The target is a bacterial MORN repeat variant.

Target sequence: MLEKKEYANGQKVYELEDNVLTYFYEDATVKAKGPFVEDKMEGEWVFYRKTGDLWQVGHFKDNQKHGRWLRYSRDGEVEYDEHFENGKLLKKK

Starting nanobody, numbered sequentially along its chain: QLQLVESGGGLVQAGGSMRLSCAASRNIRIYEVGWHRQAPGKQRELVAKILASFTDYADSVKGRFTISRDNTKNTVYLQMNSLKVEDTAVYYCAAIKQRGGIDYWGQGTQVTVSS

This is the structural model for those sequences.
Amino acid sequence: MLEKKEYANGQKVYELEDNVLTYFYEDATVKAKGPFVEDKMEGEWVFYRKTGDLWQVGHFKDNQKHGRWLRYSRDGEVEYDEHFENGKLLKKK
Amino acid sequence: QLQLVESGGGLVQAGGSMRLSCAASRNIRIYEVGWHRQAPGKQRELVAKILASFTDYADSVKGRFTISRDNTKNTVYLQMNSLKVEDTAVYYCAAIKQRGGIDYWGQGTQVTVSS
């Protein structure tokens, strides 16, 4: 079970609802969210810049990076495209 | 500037199906994209929204409508099944940033469901 955690200003660092774990910035905007099942990060997670733009999409399996991890420029161009398996980066090219 | 163009609206009989498309002029994957609708005499309401694989639906359309996206075509779809007369509205596509970002709206497409 996740313990509650707050920033110094009282804003929740994260919130769990309906098996979706949401992390927040200090100003309450969403920082990251994704499936959290049986106390583990699973499936597709999305990560946001402080400006609200989608920055990164990645996947977890049993709390470890697994599958494709993509980062986007502010114009939506792919700046990072790597694959992981059980937390290990799979380098190709 | 992002431009959004809706298509696929029209007249359909109750119980029928229709797919709306929202084509974006540039990369839309960094925005949350939603379909909204406005029936005569009612406020505009969110119908469905999508960001990456996360989707959310209004209770009135759950199980009947499906939002999806094709990032290679910069297009978001709304598949509408089991249509009801109550679904009659102008449907708008929107691309929205969090925290004070610029909202982009399409011009809307009419969906009319006849009994």

None of these binders has been made or tested, so all structures and binding effects are predictions.

Problem: The binder's Ser53, in CDR2, hydrogen-bonds to target Glu44 through both backbone and side chain. What does asparagine in place of Ser53 do?

Solution: It is predicted to weaken binding, so the starting design remains the parent sequence, the one on which mutants are built. The mutant cannot be placed reliably, but a longer amide may fit Glu44 less well than serine's small hydroxyl.

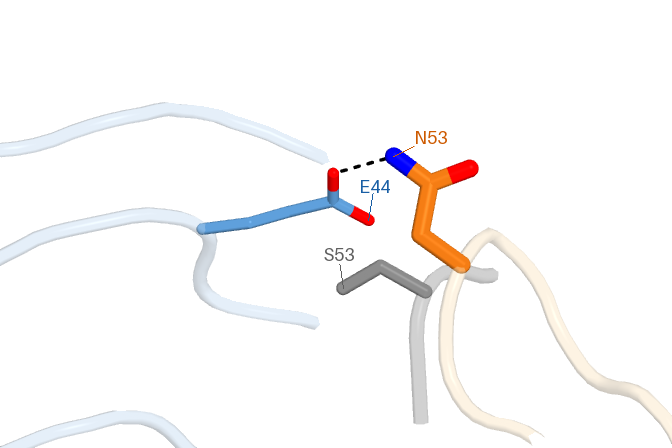
Asparagine in place of Ser53 beside target Glu44, with the old side chain gray, the new one orange and the target blue. The close-ups each come from a single predicted structure, whose polar contacts are dashed; the discussion ignores those that don't recur across predictions.

Problem: Gln98, in the binder's CDR3, rests against target Gly52. How does proline in place of Gln98 fare?

Solution: This mutant scores below the parent sequence and is dropped. Its pose is uncertain; proline may restrict a backbone shape that the loop needs.

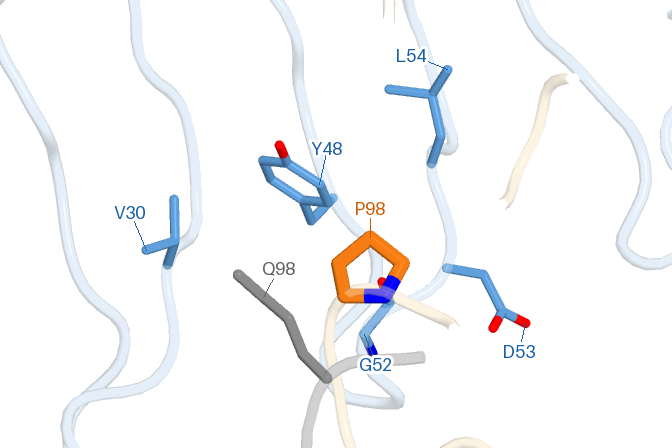
Proline in place of Gln98, overlaid on the earlier pose near target Gly52 and Asp53.

Problem: Ile30, in the binder's CDR1, lies against target Leu54 and Tyr72. What follows from tryptophan in place of Ile30?

Solution: The substitution is expected to hurt and is not kept. No dependable complex emerges, perhaps because the indole is too large for this hydrophobic patch.

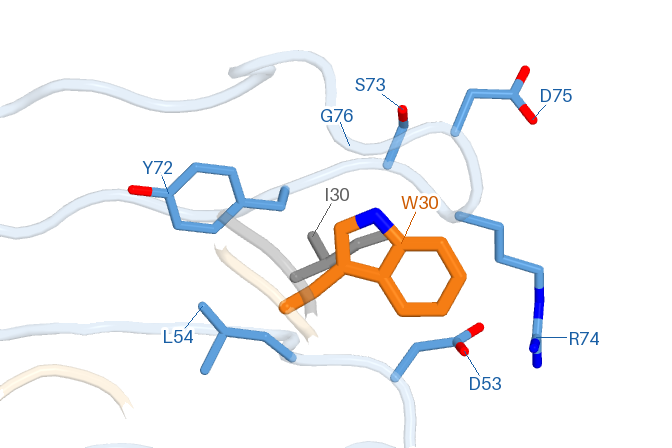
Tryptophan in place of Ile30, near target Leu54 and Tyr72.

Problem: The binder's Phe54 (CDR2) touches target Lys33, Gly34 and Val46, while its Lys97 (CDR3) meets target Asp53. What about leucine in place of Phe54 with tyrosine in place of Lys97?

Solution: The pair scores below the parent sequence, which stays. The new contacts are unclear, and either losing the ring or removing a positive charge beside Asp53 could be responsible.

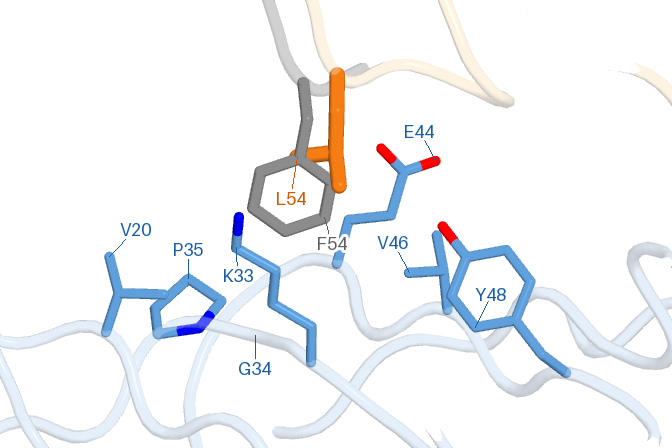
Leucine in place of Phe54, near target Lys33, Gly34 and Val46.

Problem: The binder's Ser53 still hydrogen-bonds to target Glu44. How does proline in place of Ser53 compare?

Solution: Weaker binding is predicted, and serine stays. There is no trustworthy pose, but proline has neither a hydroxyl nor a backbone NH to donate to Glu44, a plausible cause.

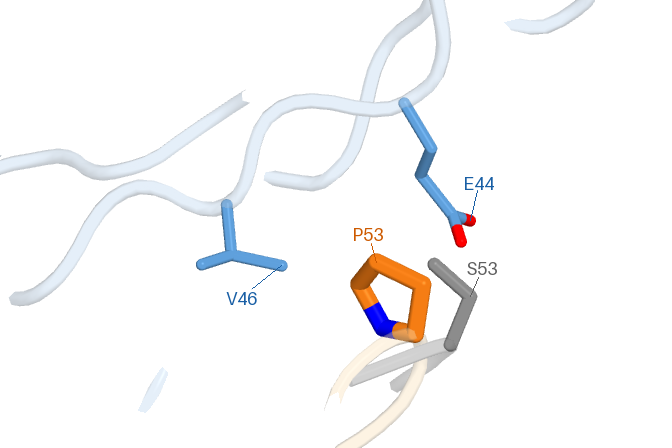
Proline in place of Ser53, near target Glu44 and Val46.

Problem: Arg99, in the binder's CDR3, forms a salt bridge with target Asp27 and hydrogen-bonds to target Thr29 and the Lys50 backbone. Binder Phe54 covers target Lys33, Gly34 and Val46. What happens with glutamine in place of both Phe54 and Arg99?

Solution: The mutant scores far above the parent sequence and replaces it. Gln54 hydrogen-bonds to the backbone and side chain of target Glu44. Gln99 nestles among target Thr29, Val30, Tyr48 and Gly52, bonding to the backbones of Val30 and Gly52.

Elsewhere, binder Arg29 and Lys97 gain hydrogen bonds to the backbones of target Gly76 and Arg74, respectively. Binder Leu51 shifts from target Tyr48 to Val46, and binder Ile30 leaves target Leu54. Amides can both donate and accept hydrogen bonds, which probably suits this exposed backbone, though neither substitution can be credited alone.

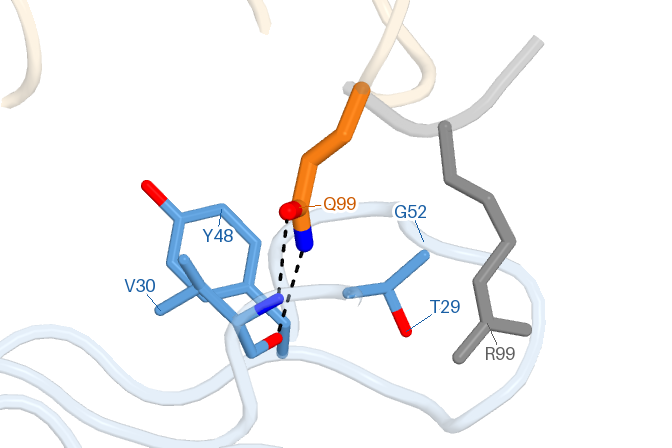
Glutamine in place of Arg99 near target Thr29, Val30, Tyr48 and Gly52, with the old binder overlaid on the new pose.

Problem: The binder's Arg29 (CDR1) touches target Tyr72 and Gly76, bonding to the latter's backbone, and its Leu51 (CDR2) touches target Val46. What do phenylalanine in place of Arg29 and tyrosine in place of Leu51 do?

Solution: Together they are expected to hurt badly, and both are discarded. The binding geometry is unresolved. Phenylalanine's side chain cannot hydrogen-bond and tyrosine may crowd the target's strands, so either could contribute.

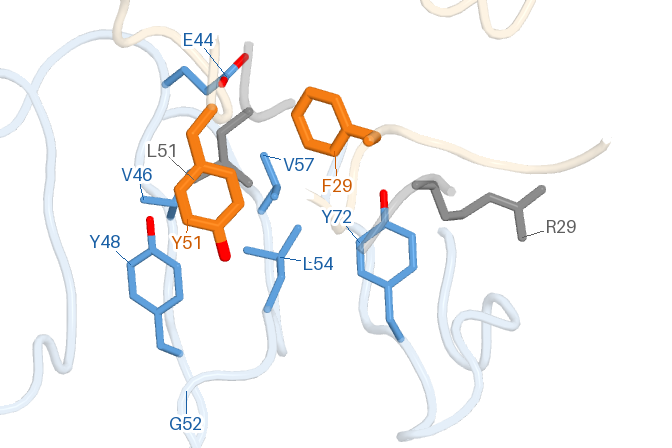
Phenylalanine in place of Arg29 and tyrosine in place of Leu51, with target Val46, Tyr48 and Tyr72.

Problem: The binder's Ile30 now sits against target Tyr72 and Gly76. How does tryptophan in place of Ile30 fare in this setting?

Solution: It scores far below the parent sequence, so isoleucine stays. Again the model finds no convincing placement. A loss in both backgrounds suggests that room here is limited.

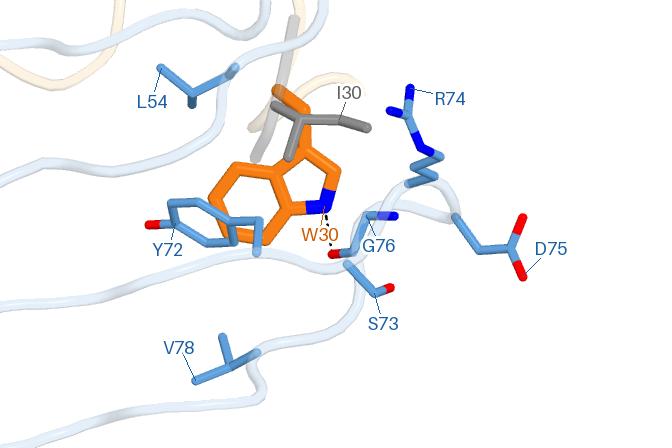
Tryptophan in place of Ile30, near target Leu54, Tyr72 and Gly76.

Problem: The binder's Gln98 still leans on target Gly52. What is the effect of lysine in place of Gln98?

Solution: It is predicted to strengthen binding and joins the parent sequence. Lys98 keeps the Gly52 contact, while binder Asn27 eases away from target Gly76. These contacts do not explain the gain, though attraction to nearby target Asp53 might.

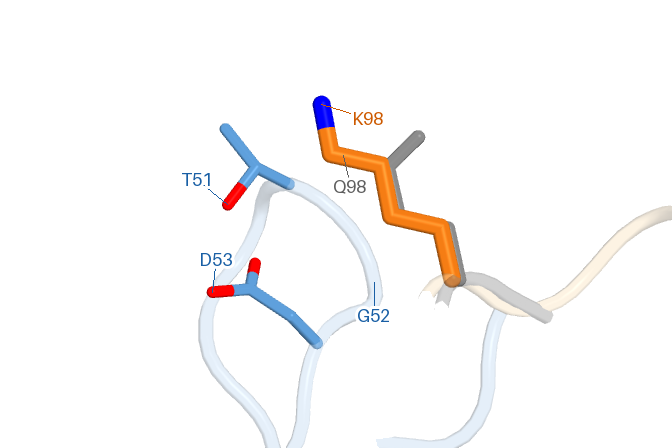
Lysine in place of Gln98, beside target Thr51, Gly52 and Asp53.

Problem: With the binder's Ile30 touching target Tyr72 and Gly76, what does threonine in place of Ile30 do?

Solution: The mutant scores about level with the parent sequence and is not adopted. Thr30 touches target Leu54 and Tyr72, while binder Gln99 loses its packing against target Tyr48. A compact, branched side chain seems sufficient, even a polar one.

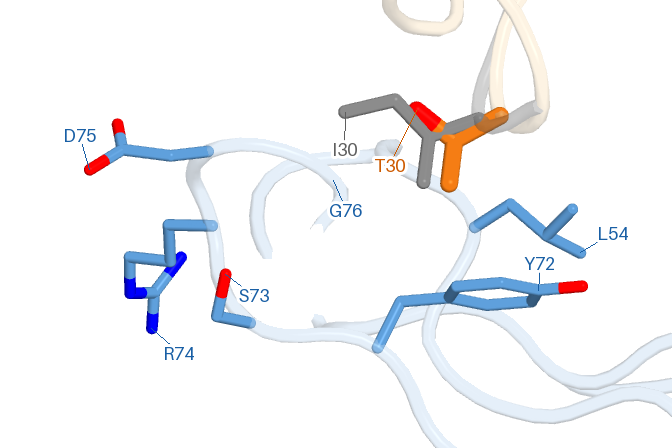
Threonine in place of Ile30, near target Leu54, Tyr72 and Gly76.

Problem: The binder's Lys97 hydrogen-bonds to the backbone of target Arg74. Its Gln99 bonds to the backbones of target Val30 and Gly52 and touches target Tyr48. What comes of tyrosine in place of Lys97 with serine in place of Gln99?

Solution: Predicted binding weakens sharply, and the parent sequence stands. No reliable pose shows why. Serine may be too short to fill glutamine's site, and tyrosine may not reproduce lysine's bond.

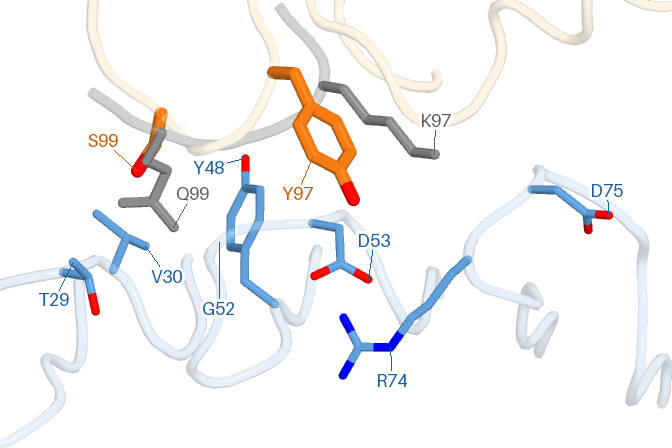
Tyrosine in place of Lys97 and serine in place of Gln99, with target Val30, Gly52 and Arg74.

Problem: Asn27, in the binder's CDR1, only grazes target Asp75, Gly76 and Glu77. What about tyrosine in place of Asn27?

Solution: Little change in binding is expected, and asparagine stays. Tyr27 does settle against target Gly76 and Glu77, but packing on this probably peripheral loop seems to add little.

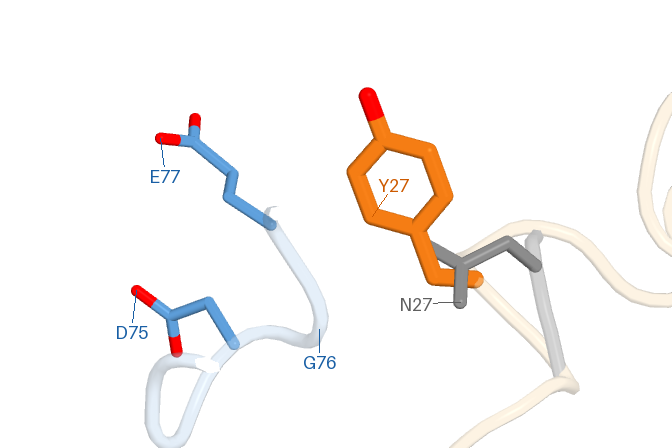
Tyrosine in place of Asn27, beside target Asp75, Gly76 and Glu77.

Problem: The binder's Arg29 lies on target Tyr72 and bonds to the Gly76 backbone, while its Leu51 meets target Val46 and Tyr48. How do lysine in place of Arg29 and threonine in place of Leu51 fare?

Solution: This mutant scores far below the parent sequence and is set aside. Its contacts cannot be assigned with confidence. Lysine keeps the charge but lacks arginine's flat guanidinium group, and threonine offers less hydrophobic surface than leucine; either might matter.

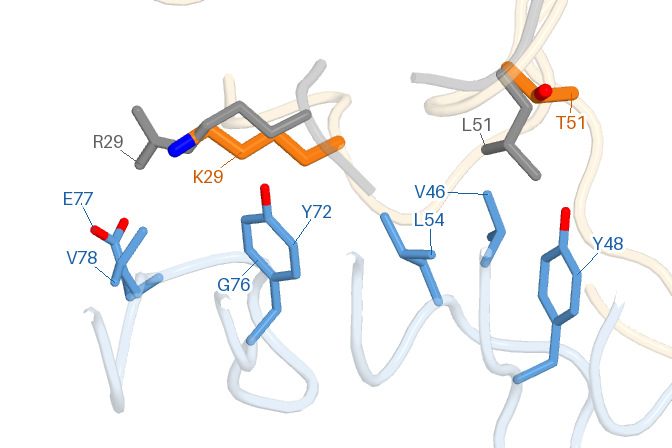
Lysine in place of Arg29 and threonine in place of Leu51, with target Val46, Tyr48, Tyr72 and Gly76.

Problem: The binder's Leu51 rests on target Val46 and Tyr48. What does isoleucine in place of Leu51 do?

Solution: The substitution is expected to help and is carried forward. Ile51 only brushes target Glu44, Val46, Tyr48 and Leu54. Binder Gln54 gains a hydrogen bond to the backbone of target Lys33, while binder Gln99 loses its packing against target Tyr48. The benefit may be indirect, since Ile51's own contacts do not explain it.

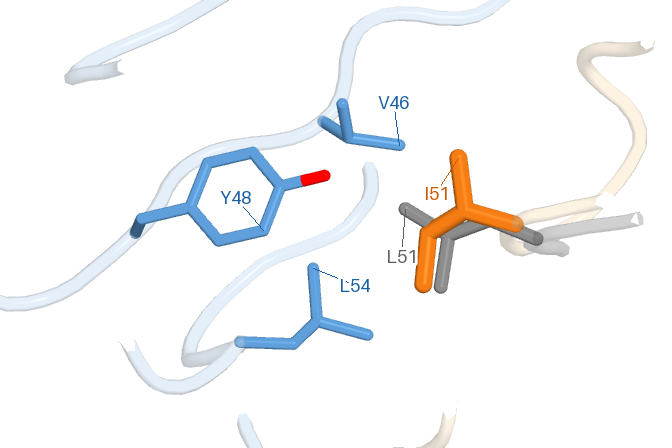
Isoleucine in place of Leu51, near target Val46, Tyr48 and Leu54.

Problem: The binder's Ile51 skims the target, while its Gln54 bonds to the backbones of target Lys33 and Glu44 and touches target Val46. What happens with leucine in place of Ile51 and phenylalanine in place of Gln54, both starting residues?

Solution: The pair is predicted to weaken binding greatly and is rejected. Leu51 touches target Tyr48, and Phe54 covers target Val20, Lys33, Gly34 and Val46 without glutamine's hydrogen bonds. Binder Ala52 loses contact with target Val57. The drop exceeds the earlier gap between leucine and isoleucine, suggesting that Gln54 matters, although it is not changed alone.

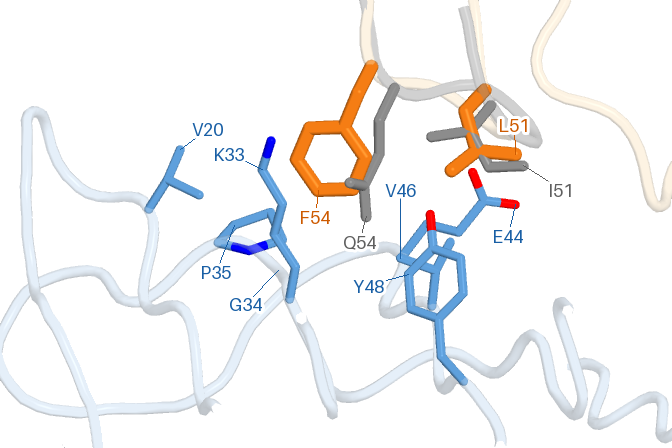
Leucine in place of Ile51 and phenylalanine in place of Gln54, with target Lys33, Glu44, Val46 and Tyr48.

Problem: The binder's Ile51 lightly contacts target Glu44, Val46, Tyr48 and Leu54. How does methionine in place of Ile51 compare?

Solution: It scores about the same as the parent sequence, which is retained. Met51 presses against target Tyr48 and Leu54, and binder Ile30 regains target Leu54. Closer packing here apparently brings no net benefit.

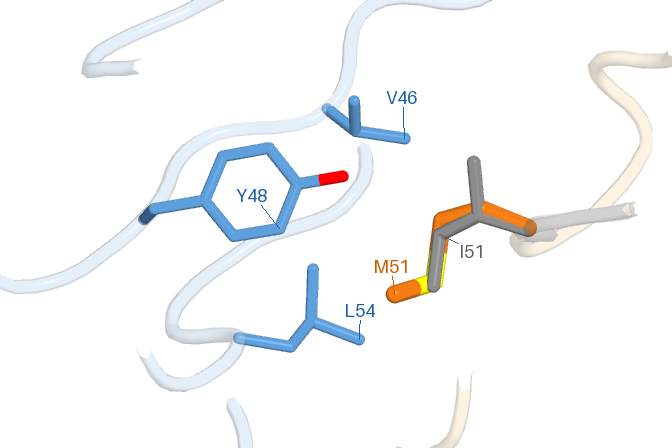
Methionine in place of Ile51, near target Val46, Tyr48 and Leu54.

The best design overall carries Ile51, Gln54, Lys98 and Gln99, and scores far above the starting nanobody, with a confidently modelled interface.

Final sequence: QLQLVESGGGLVQAGGSMRLSCAASRNIRIYEVGWHRQAPGKQRELVAKIIASQTDYADSVKGRFTISRDNTKNTVYLQMNSLKVEDTAVYYCAAIKKQGGIDYWGQGTQVTVSS

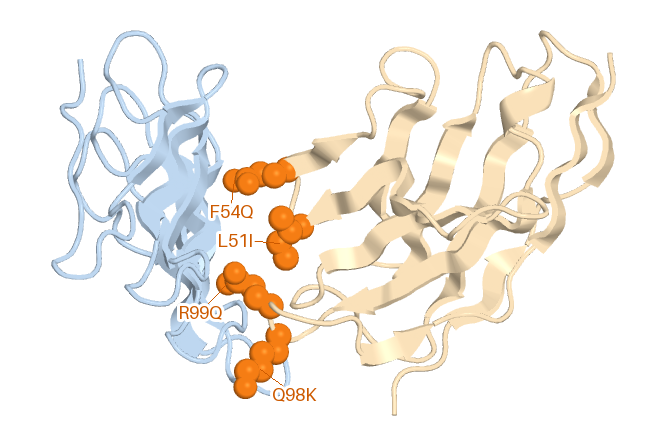
The final complex, with the target pale blue, the binder pale orange and side chains that differ from the start as orange spheres.

The predictions favor a binder that hydrogen-bonds to this target's exposed backbone. Binder Gln54 reaches target Lys33 and Glu44 on the strands. On the loops, binder Gln99 reaches target Val30 and Gly52, while binder Arg29 and Lys97 reach target Gly76 and Arg74, respectively. These binder positions change only in pairs, so their individual worth is inferred.

Around them on the binder, the predictions favor serine at 53 facing target Glu44, lysine at 98 near target Asp53, compact isoleucine or threonine at 30 against target Tyr72, and isoleucine or methionine at 51. They argue against proline at 53 or 98, asparagine at 53, tryptophan at 30, and, less certainly, trading side chains that bond to the target's backbone for aromatic or shorter ones.